User: What surface does this nanobody cover on its target, nucleoside 2-deoxyribosyltransferase from Campylobacterales?

Target sequence: MPTGYSFKKNEVFIGMQFKDMDDIYEVLKKSCEENGLNATRVDELVNAGSIIDDIEKLIEEAEFIIIDLSHSNPNVYYELGYAFGAENRAEDILLLAKEGTELHFDVKHRRVLFYKDAYDLQKQLKAKLPKFIEDGRK

Starting nanobody: QVQLVESGGGLVRTGGSLRLSCAASGSDVSIVIAKWYRQAPGLQREWIATITRSGRTEYASSVEGRFTGSRENEETVYLYLNNLEPEDTAVYYCEVFIYETFTIYWGQGTQVTVSS

Predicted structure:
Amino acid sequence: MPTGYSFKKNEVFIGMQFKDMDDIYEVLKKSCEENGLNATRVDELVNAGSIIDDIEKLIEEAEFIIIDLSHSNPNVYYELGYAFGAENRAEDILLLAKEGTELHFDVKHRRVLFYKDAYDLQKQLKAKLPKFIEDGRK
Amino acid sequence: QVQLVESGGGLVRTGGSLRLSCAASGSDVSIVIAKWYRQAPGLQREWIATITRSGRTEYASSVEGRFTGSRENEETVYLYLNNLEPEDTAVYYCEVFIYETFTIYWGQGTQVTVSS
């Protein structure tokens, strides 16, 4: 059954560590734009309201969620747990990690797209993002 | 443990300027969203500015054009207060979201007093 949330079509939430990840974020934004999607990371929230409420709403309302697990940051795993709290979203979540990233046991049964660098990620997303979108919209 | 240090408040004359600073102490933290609020005696706390790591800014209409927020680095943000008026007298607070702790932090406030 659907979660009962009204998803914002074409909106993508990006969860990732910020430090040293600017090139990866730019690739994600551009790859999403090339597929008609609008990618938003939490640092694009400018509203006057509660920061935490706005972040949670952003995650709940996004049609798709992309989570980068690189650096094994515990707070990225927190965002992942929040997103997976609605089990109907498994097809709406794309997991990424740089090659060599040690994955937490909770995500080892999940499909993770491993990439070497920003250029490799761009190439892989060009090939794989359209199918991910199609699958999530079924 | 992350703590915020606010500074830069003080007494200035009407038309003067101040720079407020909000700095996060702690190892390897990034201020992702910073918001500035103020509270004058007897009034409700008022949101006045948002500055994000991506460089986006938004201001309350009461301060737009006079106040400018900026980001110095991962741990420090500024609020430039220009053309100050007595009505700007308040305690100014910063509220920051830090991704590494996924938590909101508030500073203790810094007093700004604008005299005629």

Model: It covers a patch of helices and loops that offers hydrophobic side chains, acidic groups and exposed backbone. All three of the binder's variable loops, CDR1, CDR2 and CDR3, take part. The structures and binding effects described here are all computed rather than measured. Residues are numbered sequentially along each chain, without an antibody numbering scheme.

Each mutant carries substitutions in the binder and is compared with the parent sequence, the best design up to that point.

User: What happens with Tyr99 to Gly and Glu100 to Val, both in CDR3?

Model: The pair is expected to hurt. In the parent sequence, Tyr99 lies against the target's Met16, Gln17, Phe18, Val76 and Glu79, with hydrogen bonds to Glu79 and the Met16 backbone. The binder's Glu100 bonds through its backbone to target Asn75. The mutant cannot be placed reliably, so its contacts are unknown. Removing the ring is a plausible cost, though either substitution could contribute.

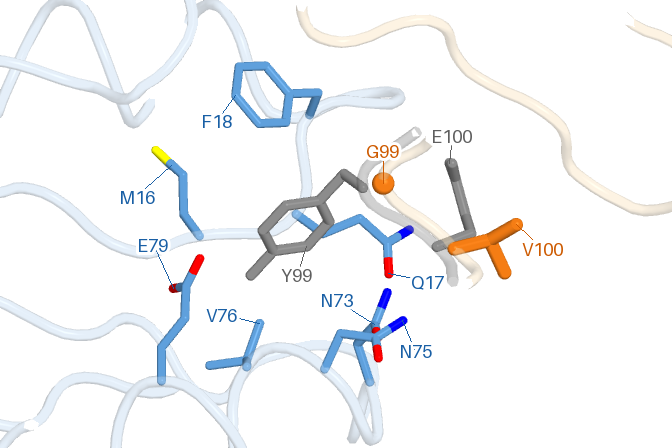
Tyr99 to Gly and Glu100 to Val are overlaid on the parent pose, with old side chains gray, new ones orange and target residues, including Phe18, Asn75 and Glu79, blue. The close-ups each come from a single predicted structure, whose polar contacts are dashed; the description keeps to bonds found in a majority of the models.

User: And Glu100 to Leu alone?

Model: This is also expected to hurt, and no dependable binding arrangement emerges. Leucine could in principle keep the backbone hydrogen bond to target Asn75, so that contact does not explain the result. The position may prefer a polar or acidic side chain.

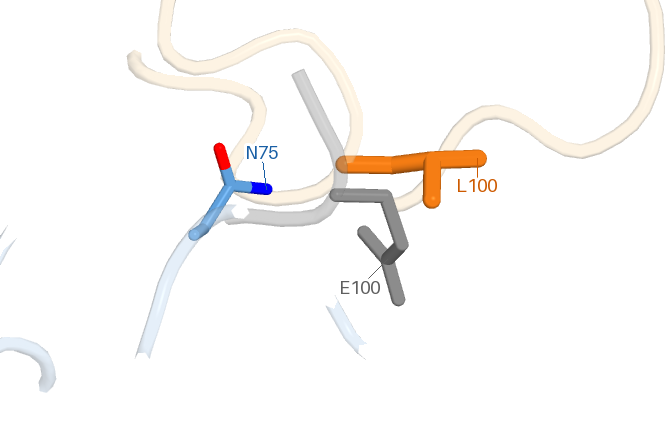
Glu100 to Leu is shown beside target Asn75.

User: What about Thr52 to Ala in CDR2?

Model: It is expected to make little difference, and the parent sequence stays. Threonine rests against target Asp43 and hydrogen-bonds to its backbone, whereas alanine only grazes Asp43 and Leu45. The binder's Lys35 also loses its bond to the target's Ala48 backbone. The threonine hydroxyl appears dispensable.

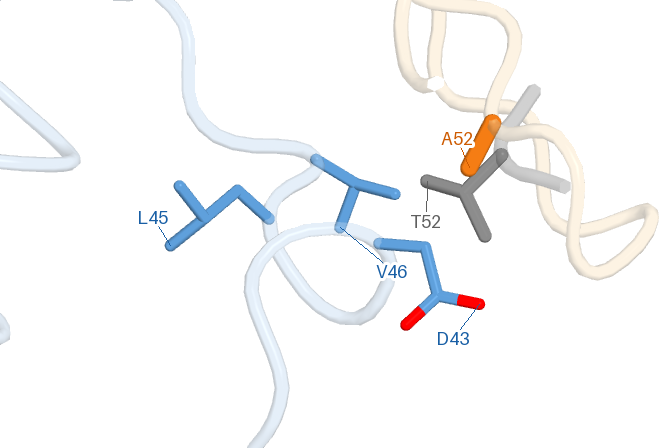
Thr52 to Ala is shown with target Asp43, Leu45 and Val46.

User: How does Ile33 to Arg in CDR1 fare alongside Thr52 to Phe?

Model: Together they are expected to hurt. Ile33 ordinarily meets the target's hydrophobic Leu45 and Ile51, while Thr52 sits against target Asp43. The mutant has no trustworthy modelled position. Both replacements are larger and one is charged, so crowding or charge burial may be responsible.

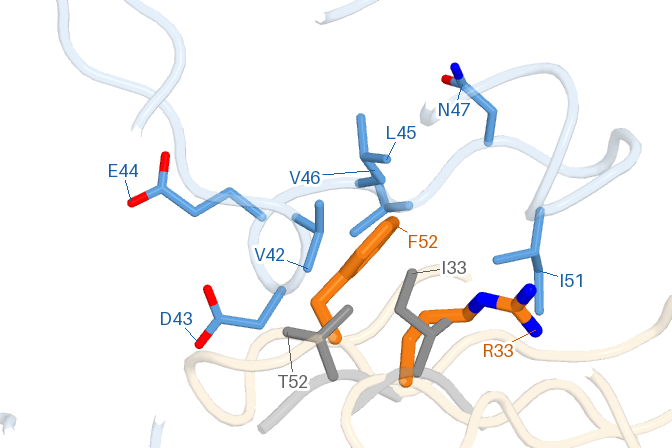
Ile33 to Arg and Thr52 to Phe are overlaid on the parent pose near target Asp43, Leu45 and Ile51.

User: What about Lys35 to Val in CDR1 with Arg56 to Ser in CDR2?

Model: This mutant is expected to hurt binding. Both original side chains reach the target's backbone: Lys35 hydrogen-bonds at Asn47, Ala48 and Gly49, and Arg56 at Glu44. Valine cannot donate such bonds and serine is probably too short, but the mutant's placement is uncertain and the two effects cannot be separated.

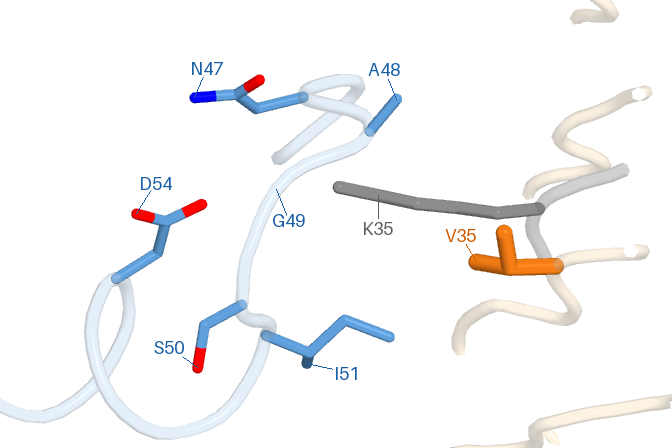
Lys35 to Val is shown with the target's Asn47 through Ile51 and Asp54.

User: Suppose the substitutions are Val32 to Thr in CDR1 and Ser54 to Gly in CDR2?

Model: The expected effect is neutral, and neither is kept. Threonine, similar in shape to valine, retains contact with target Phe18 and Asp43 but loses Val42. Glycine replaces serine's hydrogen bond to the target's Asp43 backbone with one from its own backbone. Contacts made by the binder's Lys35 and Tyr99 also shift, with gains and losses that may cancel.

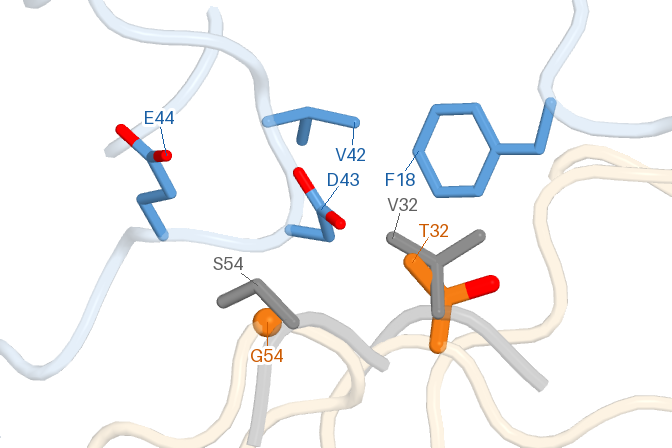
Val32 to Thr and Ser54 to Gly are shown with target Phe18, Val42, Asp43 and Glu44.

User: What does Ser30 to Asp in CDR1 do?

Model: It is expected to help, and this mutant becomes the parent sequence. Serine has no consistent target contact, and aspartate merely brushes target Phe18. Elsewhere, binder Tyr99 gains contact with target Asn75 but loses its bond to the Met16 backbone, and binder Val32 loses contact with target Val42. These shifts do not clearly explain the gain.

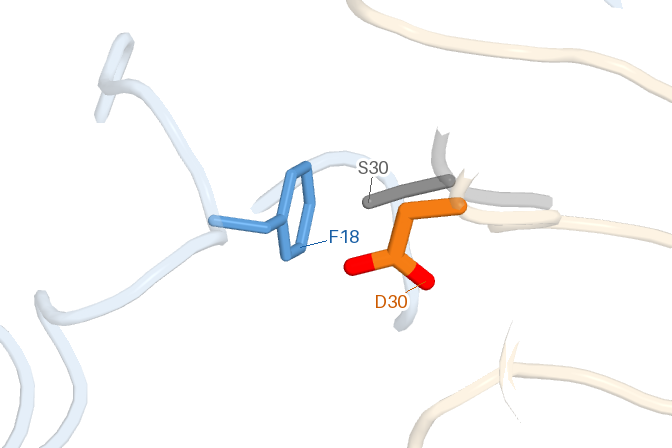
Ser30 to Asp is shown beside target Phe18.

User: And Ile33 to Val?

Model: Shortening this side chain is expected to hurt. Valine still touches target Ile51, as isoleucine does, and binder Lys35 even gains a salt bridge to target Asp54. The contacts reveal no obvious loss, though valine may fill the hydrophobic space less completely.

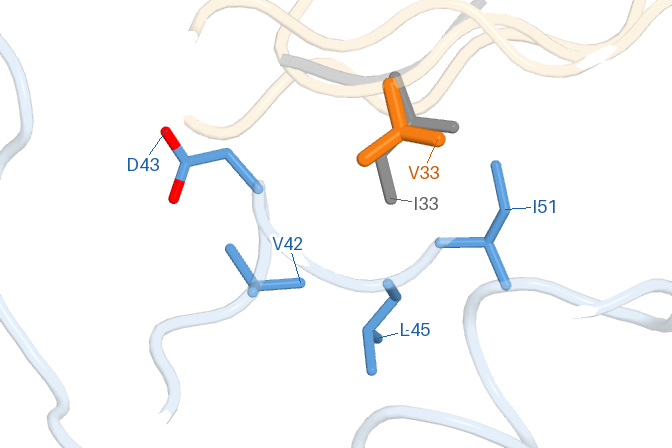
Ile33 to Val is shown with target Val42, Asp43, Leu45 and Ile51.

User: What happens with Tyr99 to Phe?

Model: Removing the hydroxyl is expected to hurt. The ring remains among the target's Met16, Phe18, Asn75 and Val76, and the backbone still bonds to Asn75, but the hydrogen bond and packing with target Glu79 disappear. Added contacts with target Gln17 and Asn73 apparently cannot make up for a hydroxyl paired with a carboxylate.

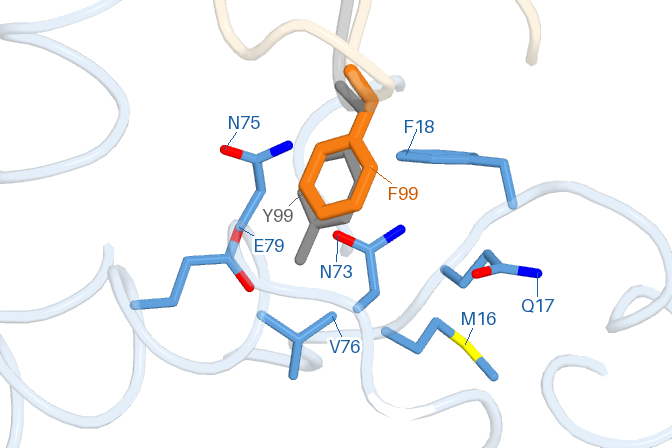
Tyr99 to Phe is shown among target residues including Met16, Phe18, Asn75 and Glu79.

User: How about Phe102 to Met with Ile104 to Arg, both in CDR3?

Model: These are expected to hurt badly. In the parent sequence, Phe102 lies against target Asn75, Tyr78 and Glu79, and Ile104 covers target Ile51 and Ile52. No convincing complex is predicted for the mutant. Losing a flat ring and bringing charge to a hydrophobic patch could each be costly.

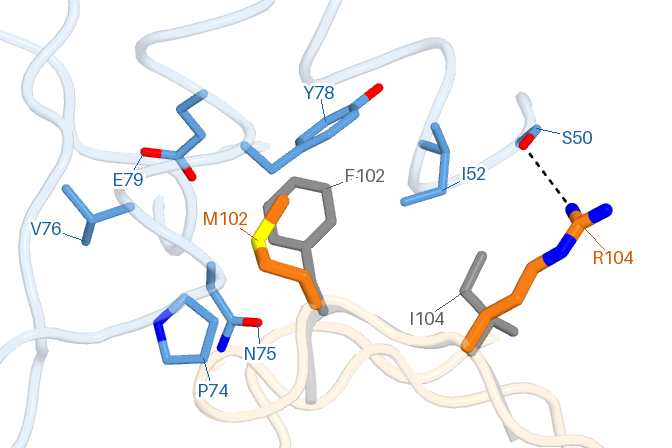
Phe102 to Met and Ile104 to Arg are shown near target Ile52, Asn75, Tyr78 and Glu79.

User: What about Ile33 to Pro together with Arg56 to Lys?

Model: The combination is expected to hurt. Beforehand, Ile33 touches target Ile51, while Arg56 forms a salt bridge with target Glu44 and leans on Val46. Afterwards, the binder's position is unresolved. Proline could distort the backbone, but this pair does not isolate its effect.

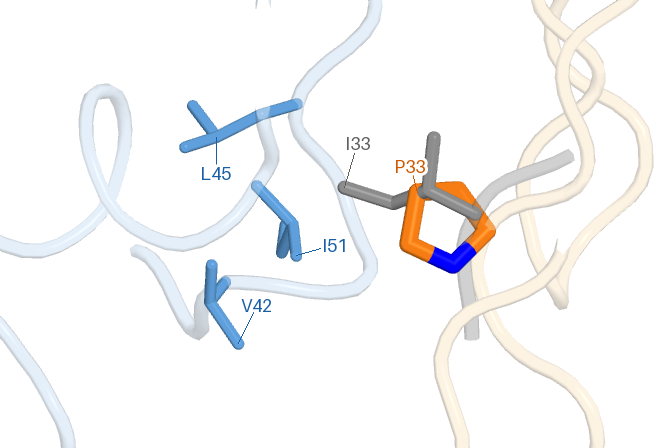
Ile33 to Pro is shown with target Val42, Leu45 and Ile51.

User: What does Ile33 to Arg do by itself?

Model: It is expected to hurt severely. Isoleucine's contact with target Ile51 gives way to a complex too uncertain to interpret. A long, charged side chain probably fits poorly in this nonpolar space, and here the damage needs no accompanying substitution.

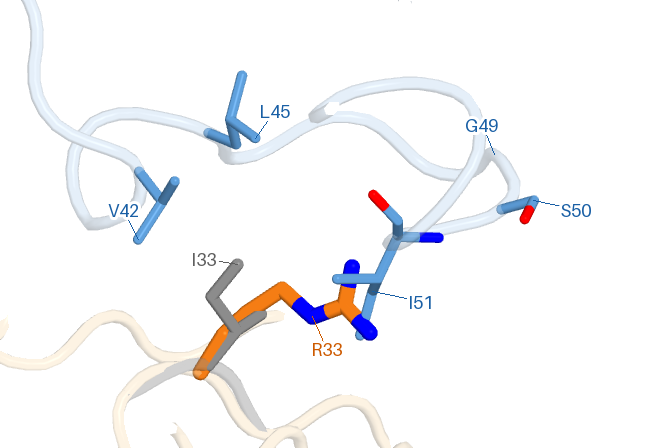
Ile33 to Arg is overlaid on the parent pose near target Val42, Leu45 and Ile51.

User: What happens when Arg56 to Lys is paired with Phe97 to Met in CDR3?

Model: That pair is expected to hurt and is not kept. Lysine retains contact with target Val46 but loses arginine's salt bridge to Glu44. Methionine still meets target Ile51 and Ile55 but misses Ile52, and binder Arg53 loses its salt bridge to target Asp22. Poorer coverage of the isoleucine patch is a plausible cause, though the substitutions are not separated.

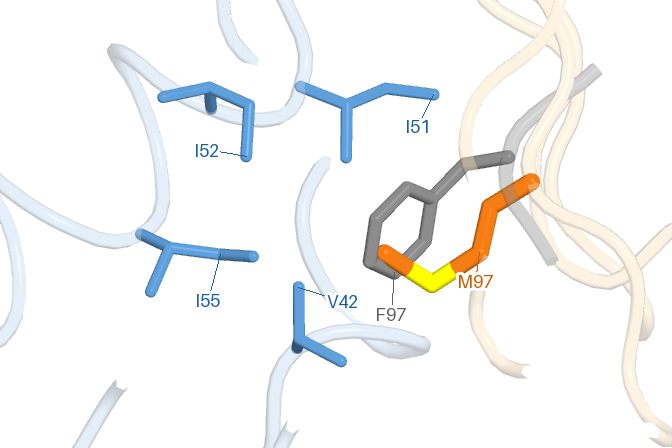
Phe97 to Met is shown with target Val42, Ile51, Ile52 and Ile55.

User: And Asp28 to Phe in CDR1?

Model: Binding is expected to stay about the same, so aspartate remains. Its salt bridge to target Lys19 in the starting design is only a glancing contact in the current parent sequence, and phenylalanine finds no lasting partner. This position seems peripheral.

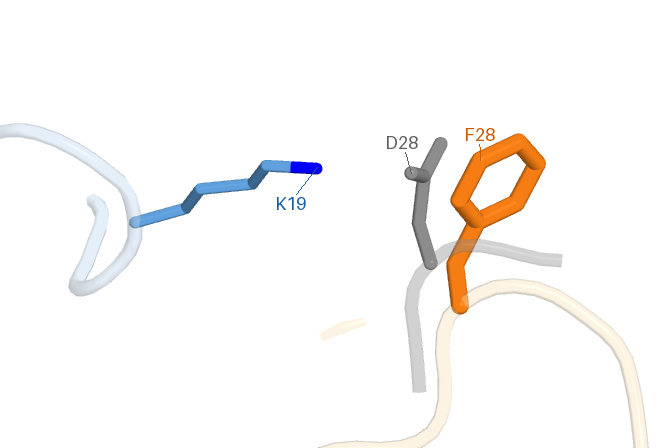
Asp28 to Phe is shown beside target Lys19.

User: What about Ile33 to Tyr?

Model: This is expected to hurt greatly. Where isoleucine sits against target Ile51, tyrosine yields no reliable fit. Its ring is probably too bulky, which, taken with the valine and arginine results, suggests a space closely matched to isoleucine.

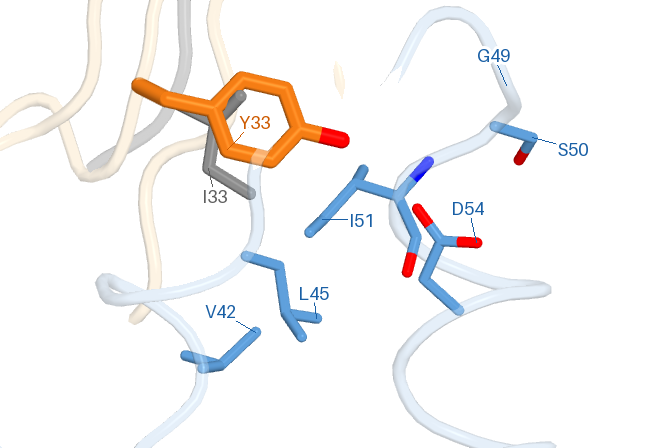
Ile33 to Tyr is shown with target residues including Val42, Leu45, Ile51 and Asp54.

User: How does Phe102 to Tyr fare?

Model: Adding this hydroxyl is expected to help, and Tyr102 enters the parent sequence. The ring keeps its contacts with target Asn75, Tyr78 and Glu79 and gains a hydrogen bond to Glu79. That bond is a likely reason, although binder Ser54 also gains a backbone bond to target Asp43, and binder Phe97 reaches target Val42.

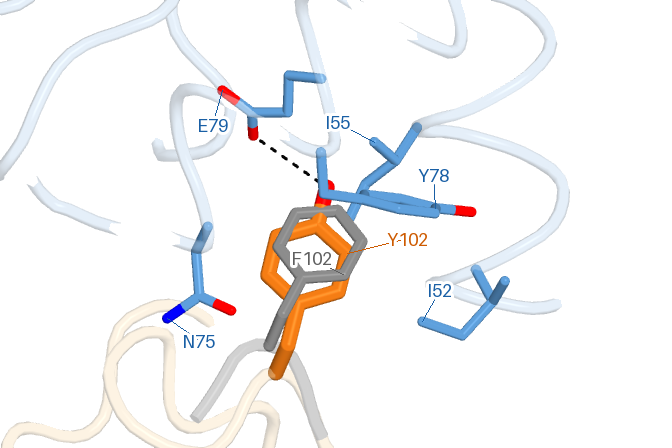
Phe102 to Tyr is shown with target Ile52, Ile55, Asn75, Tyr78 and Glu79.

User: What about Thr52 to Gly with Glu58 to Asn, both in CDR2?

Model: The pair is expected to help, and both carry forward. Glycine gives up threonine's bond to the target's Asp43 backbone and only skims Asp43 and Val46. Asparagine keeps glutamate's contact with target Val46 and adds a hydrogen bond to its backbone, while binder Thr50 loses one there. Binder Lys35 trades a backbone bond at target Asn47 for one at Ala48. An amide may suit this loop better than a carboxylate, but neither substitution can be credited alone.

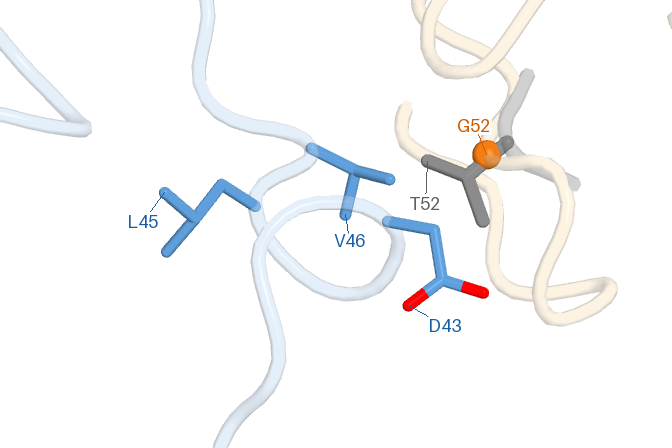
Thr52 to Gly is shown with target Asp43, Leu45 and Val46.

User: And Arg56 to Lys with Glu100 to Asp?

Model: These are expected to help, and both are kept. Lysine stays against target Glu44 and Val46 without arginine's bond to the Glu44 backbone. Aspartate preserves the backbone bond to target Asn75 and adds a hydrogen bond to Asn73. Binder Lys35 regains its bond to target Asn47 while losing packing against Ala48 and Ile51. The shorter acid may be better placed, though its contribution is not isolated.

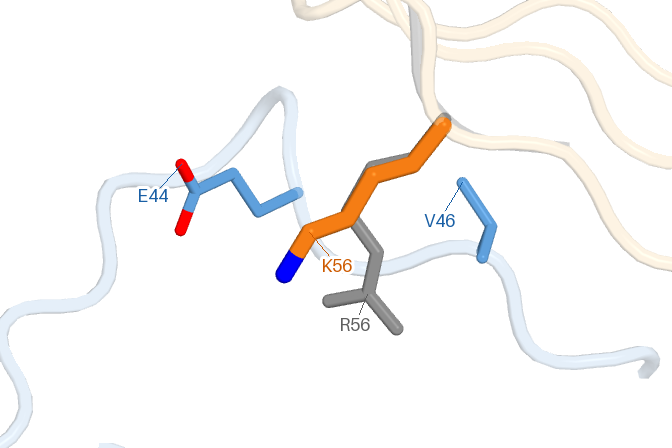
Arg56 to Lys is shown with target Glu44 and Val46.

User: Which design comes out best overall?

Model: It combines Ser30 to Asp, Thr52 to Gly, Arg56 to Lys, Glu58 to Asn, Glu100 to Asp and Phe102 to Tyr. Together these are expected to help greatly relative to the start, and the interface is predicted with confidence.

Final nanobody: QVQLVESGGGLVRTGGSLRLSCAASGSDVDIVIAKWYRQAPGLQREWIATIGRSGKTNYASSVEGRFTGSRENEETVYLYLNNLEPEDTAVYYCEVFIYDTYTIYWGQGTQVTVSS

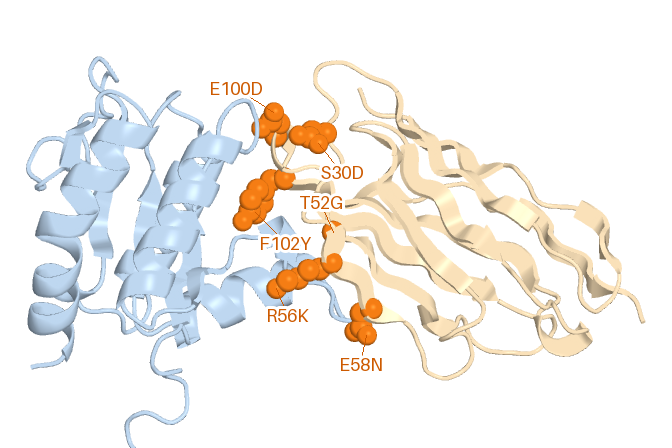
The final complex shows the target in pale blue, the binder in pale orange and side chains that differ from the start as orange spheres.

User: What does this target want from a binder?

Model: The predictions favor well-fitted hydrophobic side chains, the binder's Ile33, Phe97 and Ile104, over the patch around target Ile51. They also favor tyrosines at binder positions 99 and 102, where rings provide packing and hydroxyls bond to target Glu79.

Around these, polar groups suit the target's loops: binder Lys35 and Asn58 meet the backbone from target Val46 to Gly49, and binder Asp100 reaches target Asn73. In the binder, position 52 tolerates small residues, and position 30 prefers aspartate to serine for unclear reasons.

The predictions argue against shrinking, enlarging or charging binder Ile33, removing the Tyr99 hydroxyl, or making position 100 hydrophobic. With less certainty, because the evidence comes from paired substitutions, they also discourage shortening Lys35, losing the rings at 97 and 102, or placing a charge at 104.